Scientist: The target is a CRM domain-containing protein from an endosymbiont of Galathealinum brachiosum.

Target sequence: MPLSKPQMKHLVSLTHNLKAVIMIGQNGLTENILKELEIALDFHELVKIKIASGDKGTLNQIIEQLIHKTSAEKVKAIGKTLTLFRRNTQKPKIDLPKR

Starting minibinder: NEDEPTEEEDLEMRKEFVALAYEFGELERQMERRGLKGLAPLFDEAEDIMDEVRNLLQNNKNARRTLERFRAIVAEARAKVAAQ

Structure prediction before any mutation:
Amino acid sequence: MPLSKPQMKHLVSLTHNLKAVIMIGQNGLTENILKELEIALDFHELVKIKIASGDKGTLNQIIEQLIHKTSAEKVKAIGKTLTLFRRNTQKPKIDLPKR
Amino acid sequence: NEDEPTEEEDLEMRKEFVALAYEFGELERQMERRGLKGLAPLFDEAEDIMDEVRNLLQNNKNARRTLERFRAIVAEARAKVAAQ
């Protein structure tokens, strides 16, 4: 179920206080990075990722891969920082405002 | 080899790393909001250890000892923030 505008606004407000737990370096999106990202999404739902790519095209490709492979929603993408959200319906973590 | 983690141990180490990294981020935010500047050197050291764990895990290297160090310094940070 897609996020409503109030829900997205709430998630955006939370991104300022997140530490980037996932870092993607020169080797791009690896299996190990994806494994750790899946853990973070399952346990915390809202995850900040730092992507140290060399150019905008590579950055955009990595963002598309991340969204596709995790089925997460993009909350914010600014500079080399991406924040993703994926609801854990079995163990919800973040209180979302009503739709 | 004997010191290589099993797949289950590797997964558990990655789960613990993620949990510690999130807690560390929250403690860092508390330190900054409350102006606990005397703790900055501790938090700088913790960040260096965190980066080392991340690098070991990303390269499929045994992170067990370094993760223990990270766990310990996060516990120290937790205690010092609470004591303020």

All structures and outcomes here are computed predictions, not measurements.

What happens with binder changes Arg14Leu, Tyr22Ala, Gln58Asn and Asn60Ser together?

Colleague: Predicted binding is far weaker, and no reliable bound arrangement emerges. In the parent sequence, Arg14, Gln58 and Asn60 all hydrogen-bond to target Asn32, while Tyr22 rests against target Val21 and His44. Disturbing both patches may be too much, though no single change can be blamed.

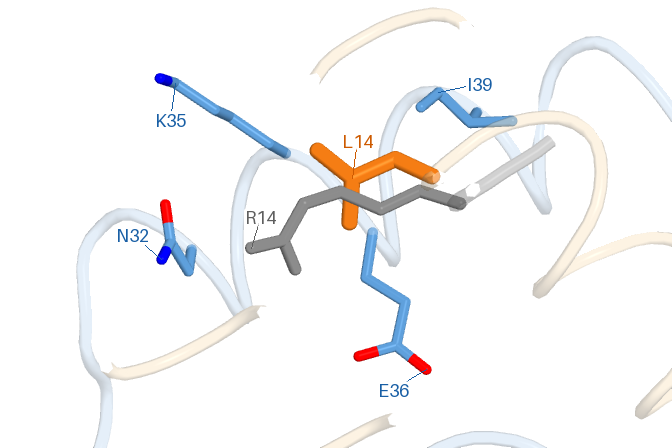
Arg14Leu near target Asn32, Lys35, Glu36 and Ile39, with the old side chain gray, the new one orange and target residues blue. Dashes in these pictures mark polar contacts in a single prediction; the discussion ignores those that don't recur across predictions.

Scientist: What about Ala19Val, on the first helix?

Colleague: The modelled interface improves. Alanine only grazes target His44, whereas valine packs against target Phe43, so its extra methyl groups plausibly cover more nonpolar surface. Binder Lys15 also reaches that ring, and binder Glu32 gains a salt bridge to target Lys19, although binder Arg14 loses its bridge to target Glu36. Val19 joins the parent sequence.

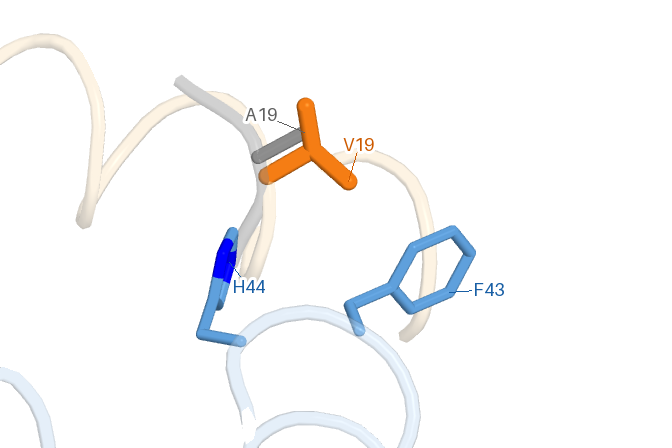
Ala19Val beside target Phe43 and His44.

Scientist: And Arg14Tyr, Phe17Met, Arg29Lys and Leu57Arg combined?

Colleague: The calculation strongly disfavors this variant and cannot place it with confidence. The original residues meet target Lys35, Glu36, Asn17 and Asn32, respectively, so the changes span the interface and their effects cannot be separated.

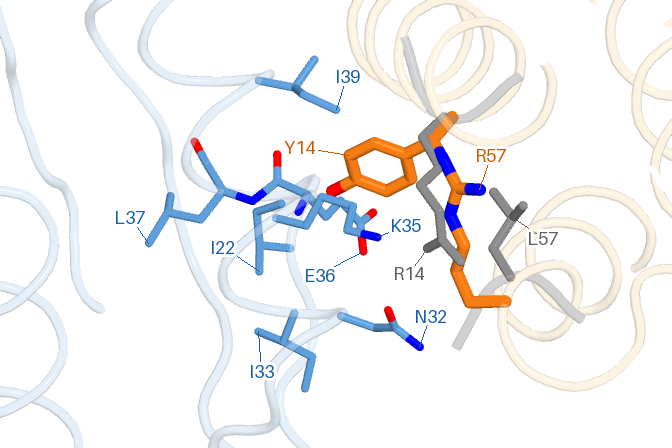
Arg14Tyr and Leu57Arg overlaid on the parent's pose, near target Asn32, Lys35 and Glu36.

Scientist: How does Leu57Phe fare alone, on the second helix?

Colleague: It is predicted to bind far more weakly, with no dependable docking. Leu57 has a backbone hydrogen bond with target Asn32, which phenylalanine could in principle keep. Perhaps the rigid ring fits poorly here.

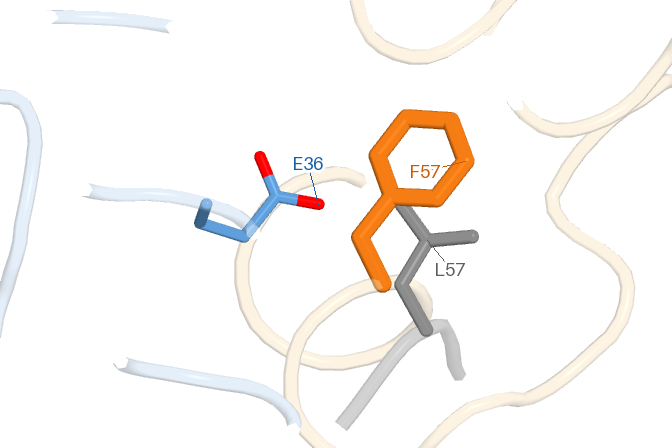
Leu57Phe near target Glu36.

Scientist: What does Asp10Leu do, early in the first helix?

Colleague: Predicted binding is stronger. Aspartate's salt bridge with target Lys35 disappears, and leucine finds no lasting partner on the target. However, binder Glu7 takes over the bridge, and binder Arg14 settles against target Asn32 and Ile39, while binder Leu57 loses its hydrogen bond. The benefit therefore seems indirect. Leu10 is carried forward.

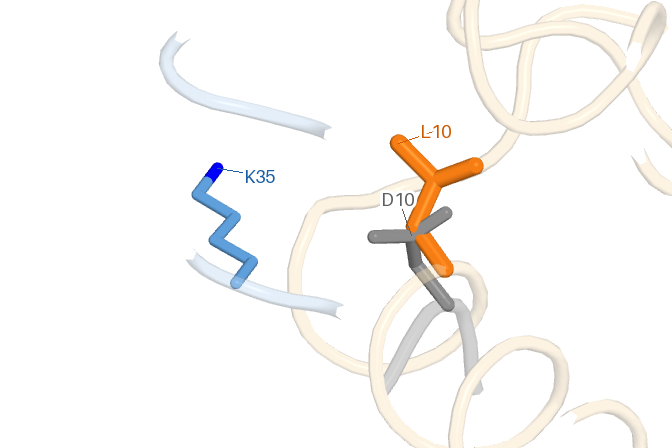
Asp10Leu with target Lys35.

Scientist: And Leu11Tyr next door?

Colleague: Predicted binding is essentially unchanged, so leucine stays. Either side chain lies against target Ile39, suggesting that a ring can supply similar nonpolar contact. With tyrosine, binder Arg14 stops packing against target Asn32 and Ile39.

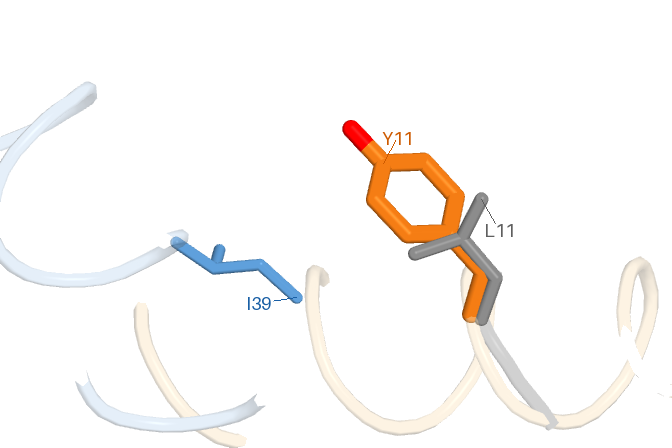
Leu11Tyr beside target Ile39.

Scientist: What about Asn60Ser, in the loop after the second helix?

Colleague: The modelled interface deteriorates sharply. Both residues hydrogen-bond to target Asn32, and binder Gln58 even adds a bond to the backbone of target Met23. The contacts do not explain this loss.

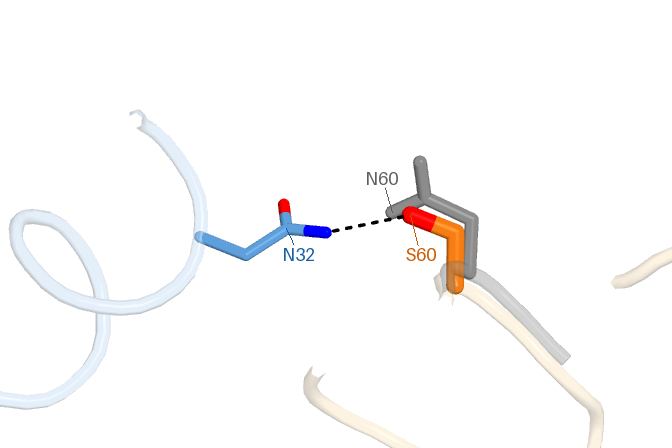
Asn60Ser with target Asn32.

Scientist: Does Glu28Gln, on the first helix, make a difference?

Colleague: The calculation rates it about level, and Glu28 remains. Glutamate only brushes target Lys19 in the parent sequence, while glutamine packs against it. Binder Arg29 gains a hydrogen bond to the backbone of target Leu18 but approaches target Lys19 and Lys48, so repulsion between positive charges may offset the gains.

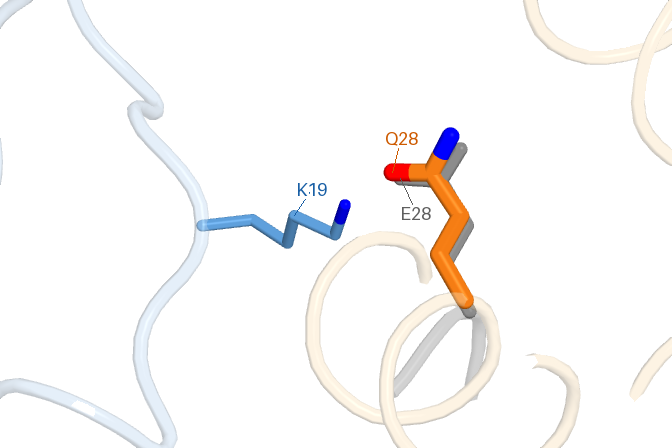
Glu28Gln beside target Lys19.

Scientist: Suppose Leu11Ile, Val19Ala, Ala21Tyr and Glu32Gln come together?

Colleague: They are expected to hurt badly, and the complex becomes uncertain. The variant removes the valine that meets target Phe43 and the charge that pairs with target Lys19, and reshapes a contact with target Ile39. It also puts a large ring where alanine just reaches target Val21. Any of these could contribute.

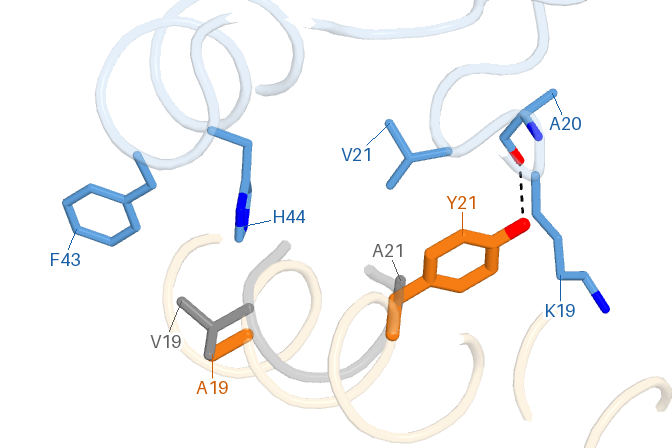
Ala21Tyr and Val19Ala near target Lys19, Val21, Phe43 and His44.

Scientist: How about Tyr22Phe, Arg29Gln, Gln58His and Thr66Ala?

Colleague: This variant is predicted to bind more tightly, and all four changes enter the parent sequence. Phe22 keeps the ring against target Val21 and His44, giving up tyrosine's hydrogen bond to the backbone of target Leu46. Gln29 retains contact with target Asn17 and adds target Lys19, where a neutral side chain may sit more comfortably than arginine.

His58 preserves a backbone hydrogen bond with target Asn32, while adding packing against target Ile33 and a hydrogen bond to target Glu36. Position 66, on the third helix, has no persistent target contact either way. The credit belongs to the set, since no change is isolated.

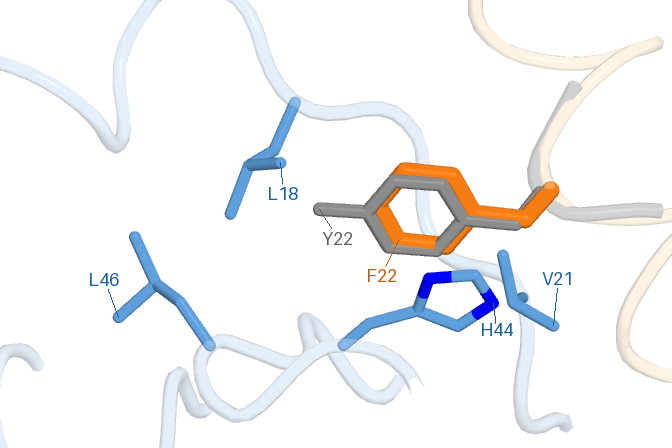
Tyr22Phe among target Leu18, Val21, His44 and Leu46.

Scientist: Back on the second helix, what does Leu57Thr do?

Colleague: Predicted binding is much weaker, with no trustworthy placement. Leu57 now hardly meets target Asn32, so direct contact explains little. Since phenylalanine also fares badly, leucine's shape may support this end of the helix.

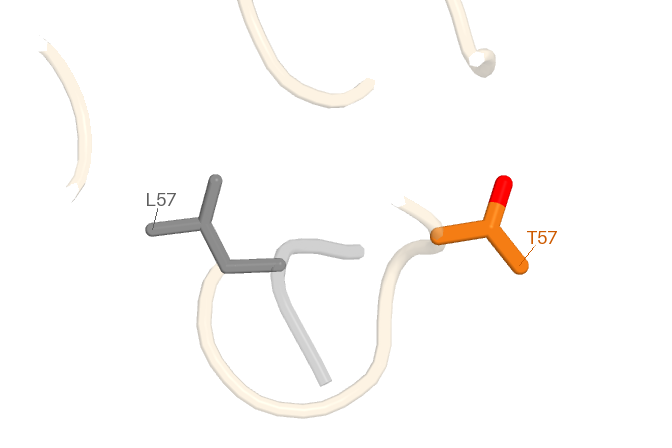
Leu57Thr overlaid on the parent's pose.

Scientist: And Gly25Glu, within the first helix?

Colleague: It is heavily disfavored by the calculation. Glycine scarcely contacts target Lys19, whereas glutamate lies against both that lysine and target Val21. Fitting a carboxylate into this close approach may cost more in lost hydration than the added contact repays.

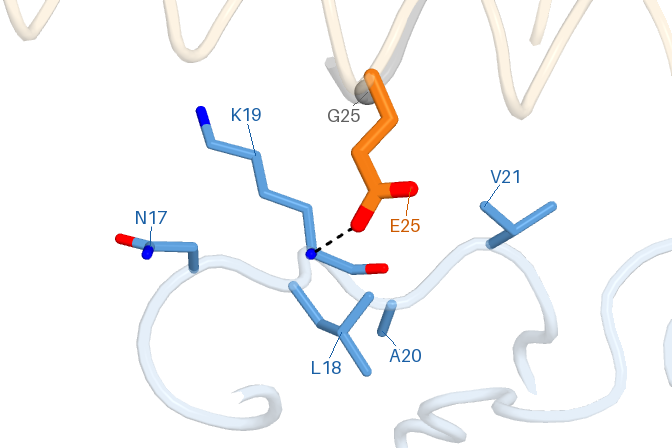
Gly25Glu alongside target residues Asn17 through Val21.

Scientist: Further along that helix, what about Glu32Trp?

Colleague: The modelled interface deteriorates. Glutamate forms a salt bridge with target Lys19, while tryptophan makes no consistent target contact. Binder Glu28 pairs with the lysine instead, apparently without making up the difference.

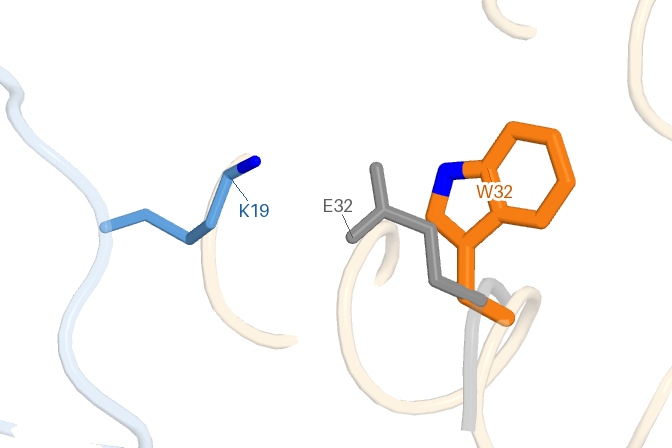
Glu32Trp with target Lys19.

Scientist: What follows from Arg54Ala, on the second helix?

Colleague: It is expected to hurt greatly, leaving no convincing bound structure. Arginine hydrogen-bonds to the backbone of target Val21 and lies against target Met23. Alanine has neither the reach nor the side-chain donors, so an anchor is probably lost.

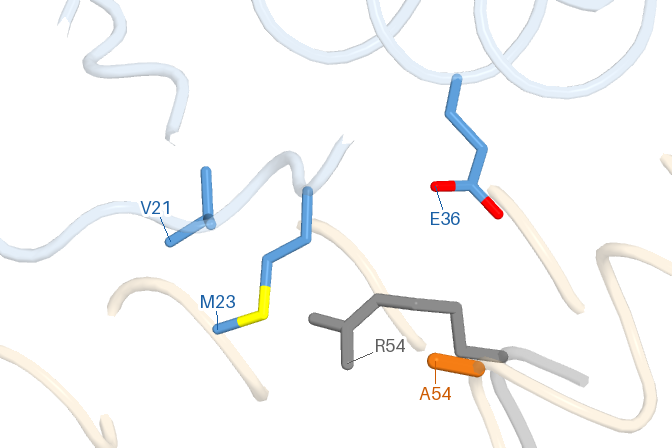
Arg54Ala near target Val21, Met23 and Glu36.

Scientist: And Lys15Asn, on the first helix?

Colleague: The variant is predicted to bind more weakly. Both residues touch target Ile39 and Phe43, so the partners alone give no explanation. Lysine's long hydrocarbon stem may cover them better than a short, polar amide.

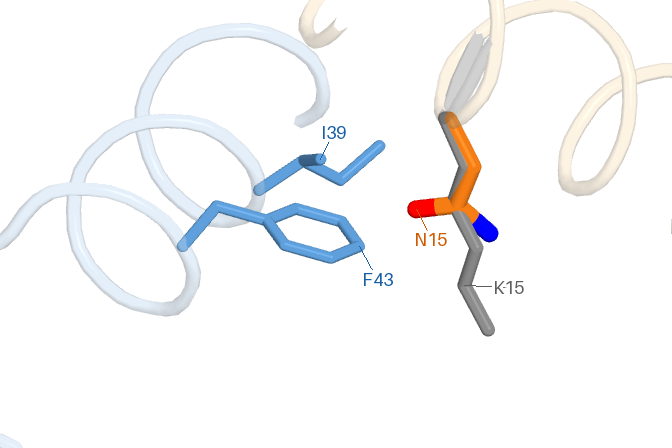
Lys15Asn beside target Ile39 and Phe43.

Scientist: What happens with Arg14Asn, Phe22Tyr, Leu57Thr and Asn59Gln?

Colleague: The modelled interface deteriorates severely, and the binder shifts. Position 14 trades target Asn32, Lys35 and Ile39 for Glu36, while Tyr22 regains the bond to the backbone of target Leu46. Binder Val18 moves from target Ile39 and Ala40 to Val21 and His44. Positions 57 and 59 make little contact before or after. Leu57Thr is strongly disfavored alone, but the others may contribute.

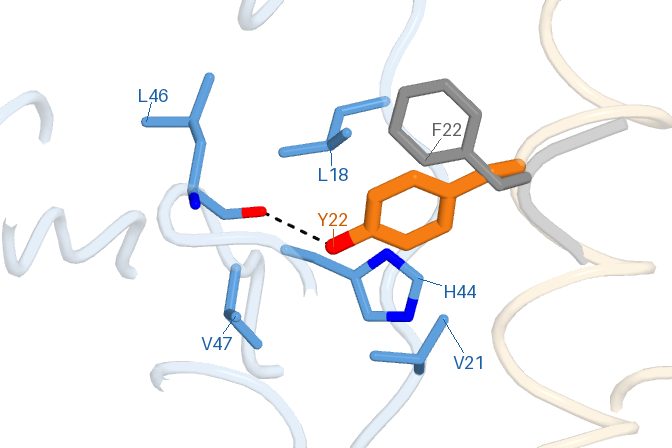
Phe22Tyr near target Leu18, Val21, His44 and Leu46, with the parent binder overlaid on the variant's pose.

Scientist: And Phe17Tyr, Phe22Thr, Glu32Asp and Asn60Thr together?

Colleague: Predicted binding is far weaker, and the binder's position is unresolved. The changes add a hydroxyl to the ring beside target Glu36, remove the ring against target Val21 and His44, shorten the acid reaching target Lys19, and alter a partner of target Asn32. Their individual costs are unknown.

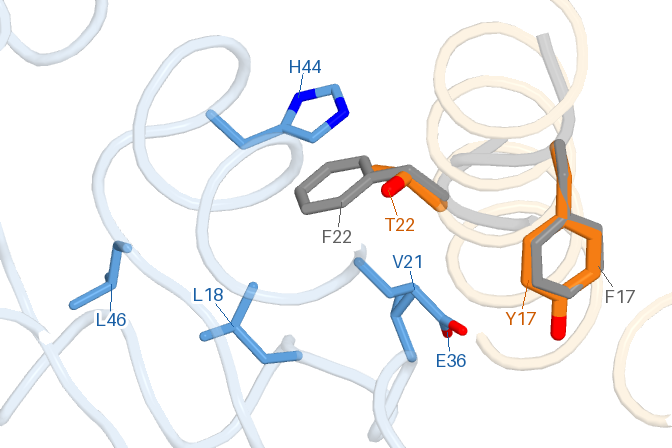
Phe22Thr and Phe17Tyr overlaid on the parent's pose, near target Val21, Glu36 and His44.

Scientist: Which design comes out best overall?

Colleague: The one carrying Asp10Leu, Ala19Val, Tyr22Phe, Arg29Gln, Gln58His and Thr66Ala. Its interface is confidently modelled, and its predicted binding is far stronger than the starting design's.

Final sequence: NEDEPTEEELLEMRKEFVVLAFEFGELEQQMERRGLKGLAPLFDEAEDIMDEVRNLLHNNKNARRALERFRAIVAEARAKVAAQ

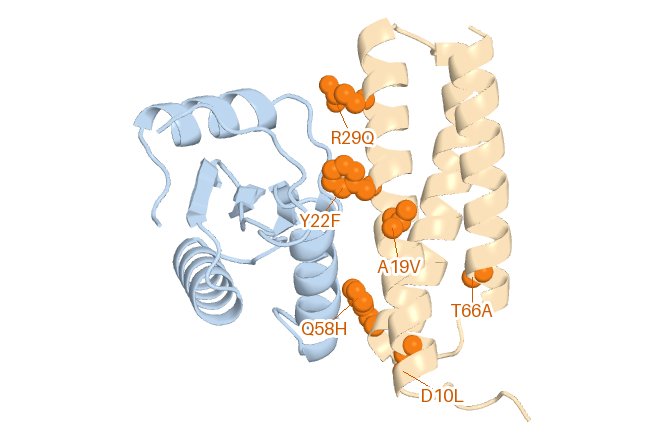
The final complex, with the target pale blue, the binder pale orange and side chains that differ from the start as orange spheres.

Scientist: So what does this target want from a binder?

Colleague: The predictions favor a helix presenting nonpolar surface to target Ile39, Ala40 and Phe43, through binder Leu11, Val18, Val19 and the stem of Lys15. Position 11 also accepts tyrosine. An aromatic ring at binder position 22 covers target Val21 and His44.

Around that patch, they favor polar partners: binder Glu7 and Glu32 for target Lys35 and Lys19, neutral Gln29 beside target Asn17, and Arg54 for the backbone of target Val21. Binder Arg14, His58 and Asn60 hydrogen-bond around target Asn32, though the preferences at positions 14, 22, 29 and 58 rest on combined changes.

The calculation disfavors shortening binder Lys15, Arg54 or Asn60, replacing Gly25 with glutamate, and exchanging Glu32 for tryptophan. It also favors keeping Leu57, even though that residue hardly reaches the target.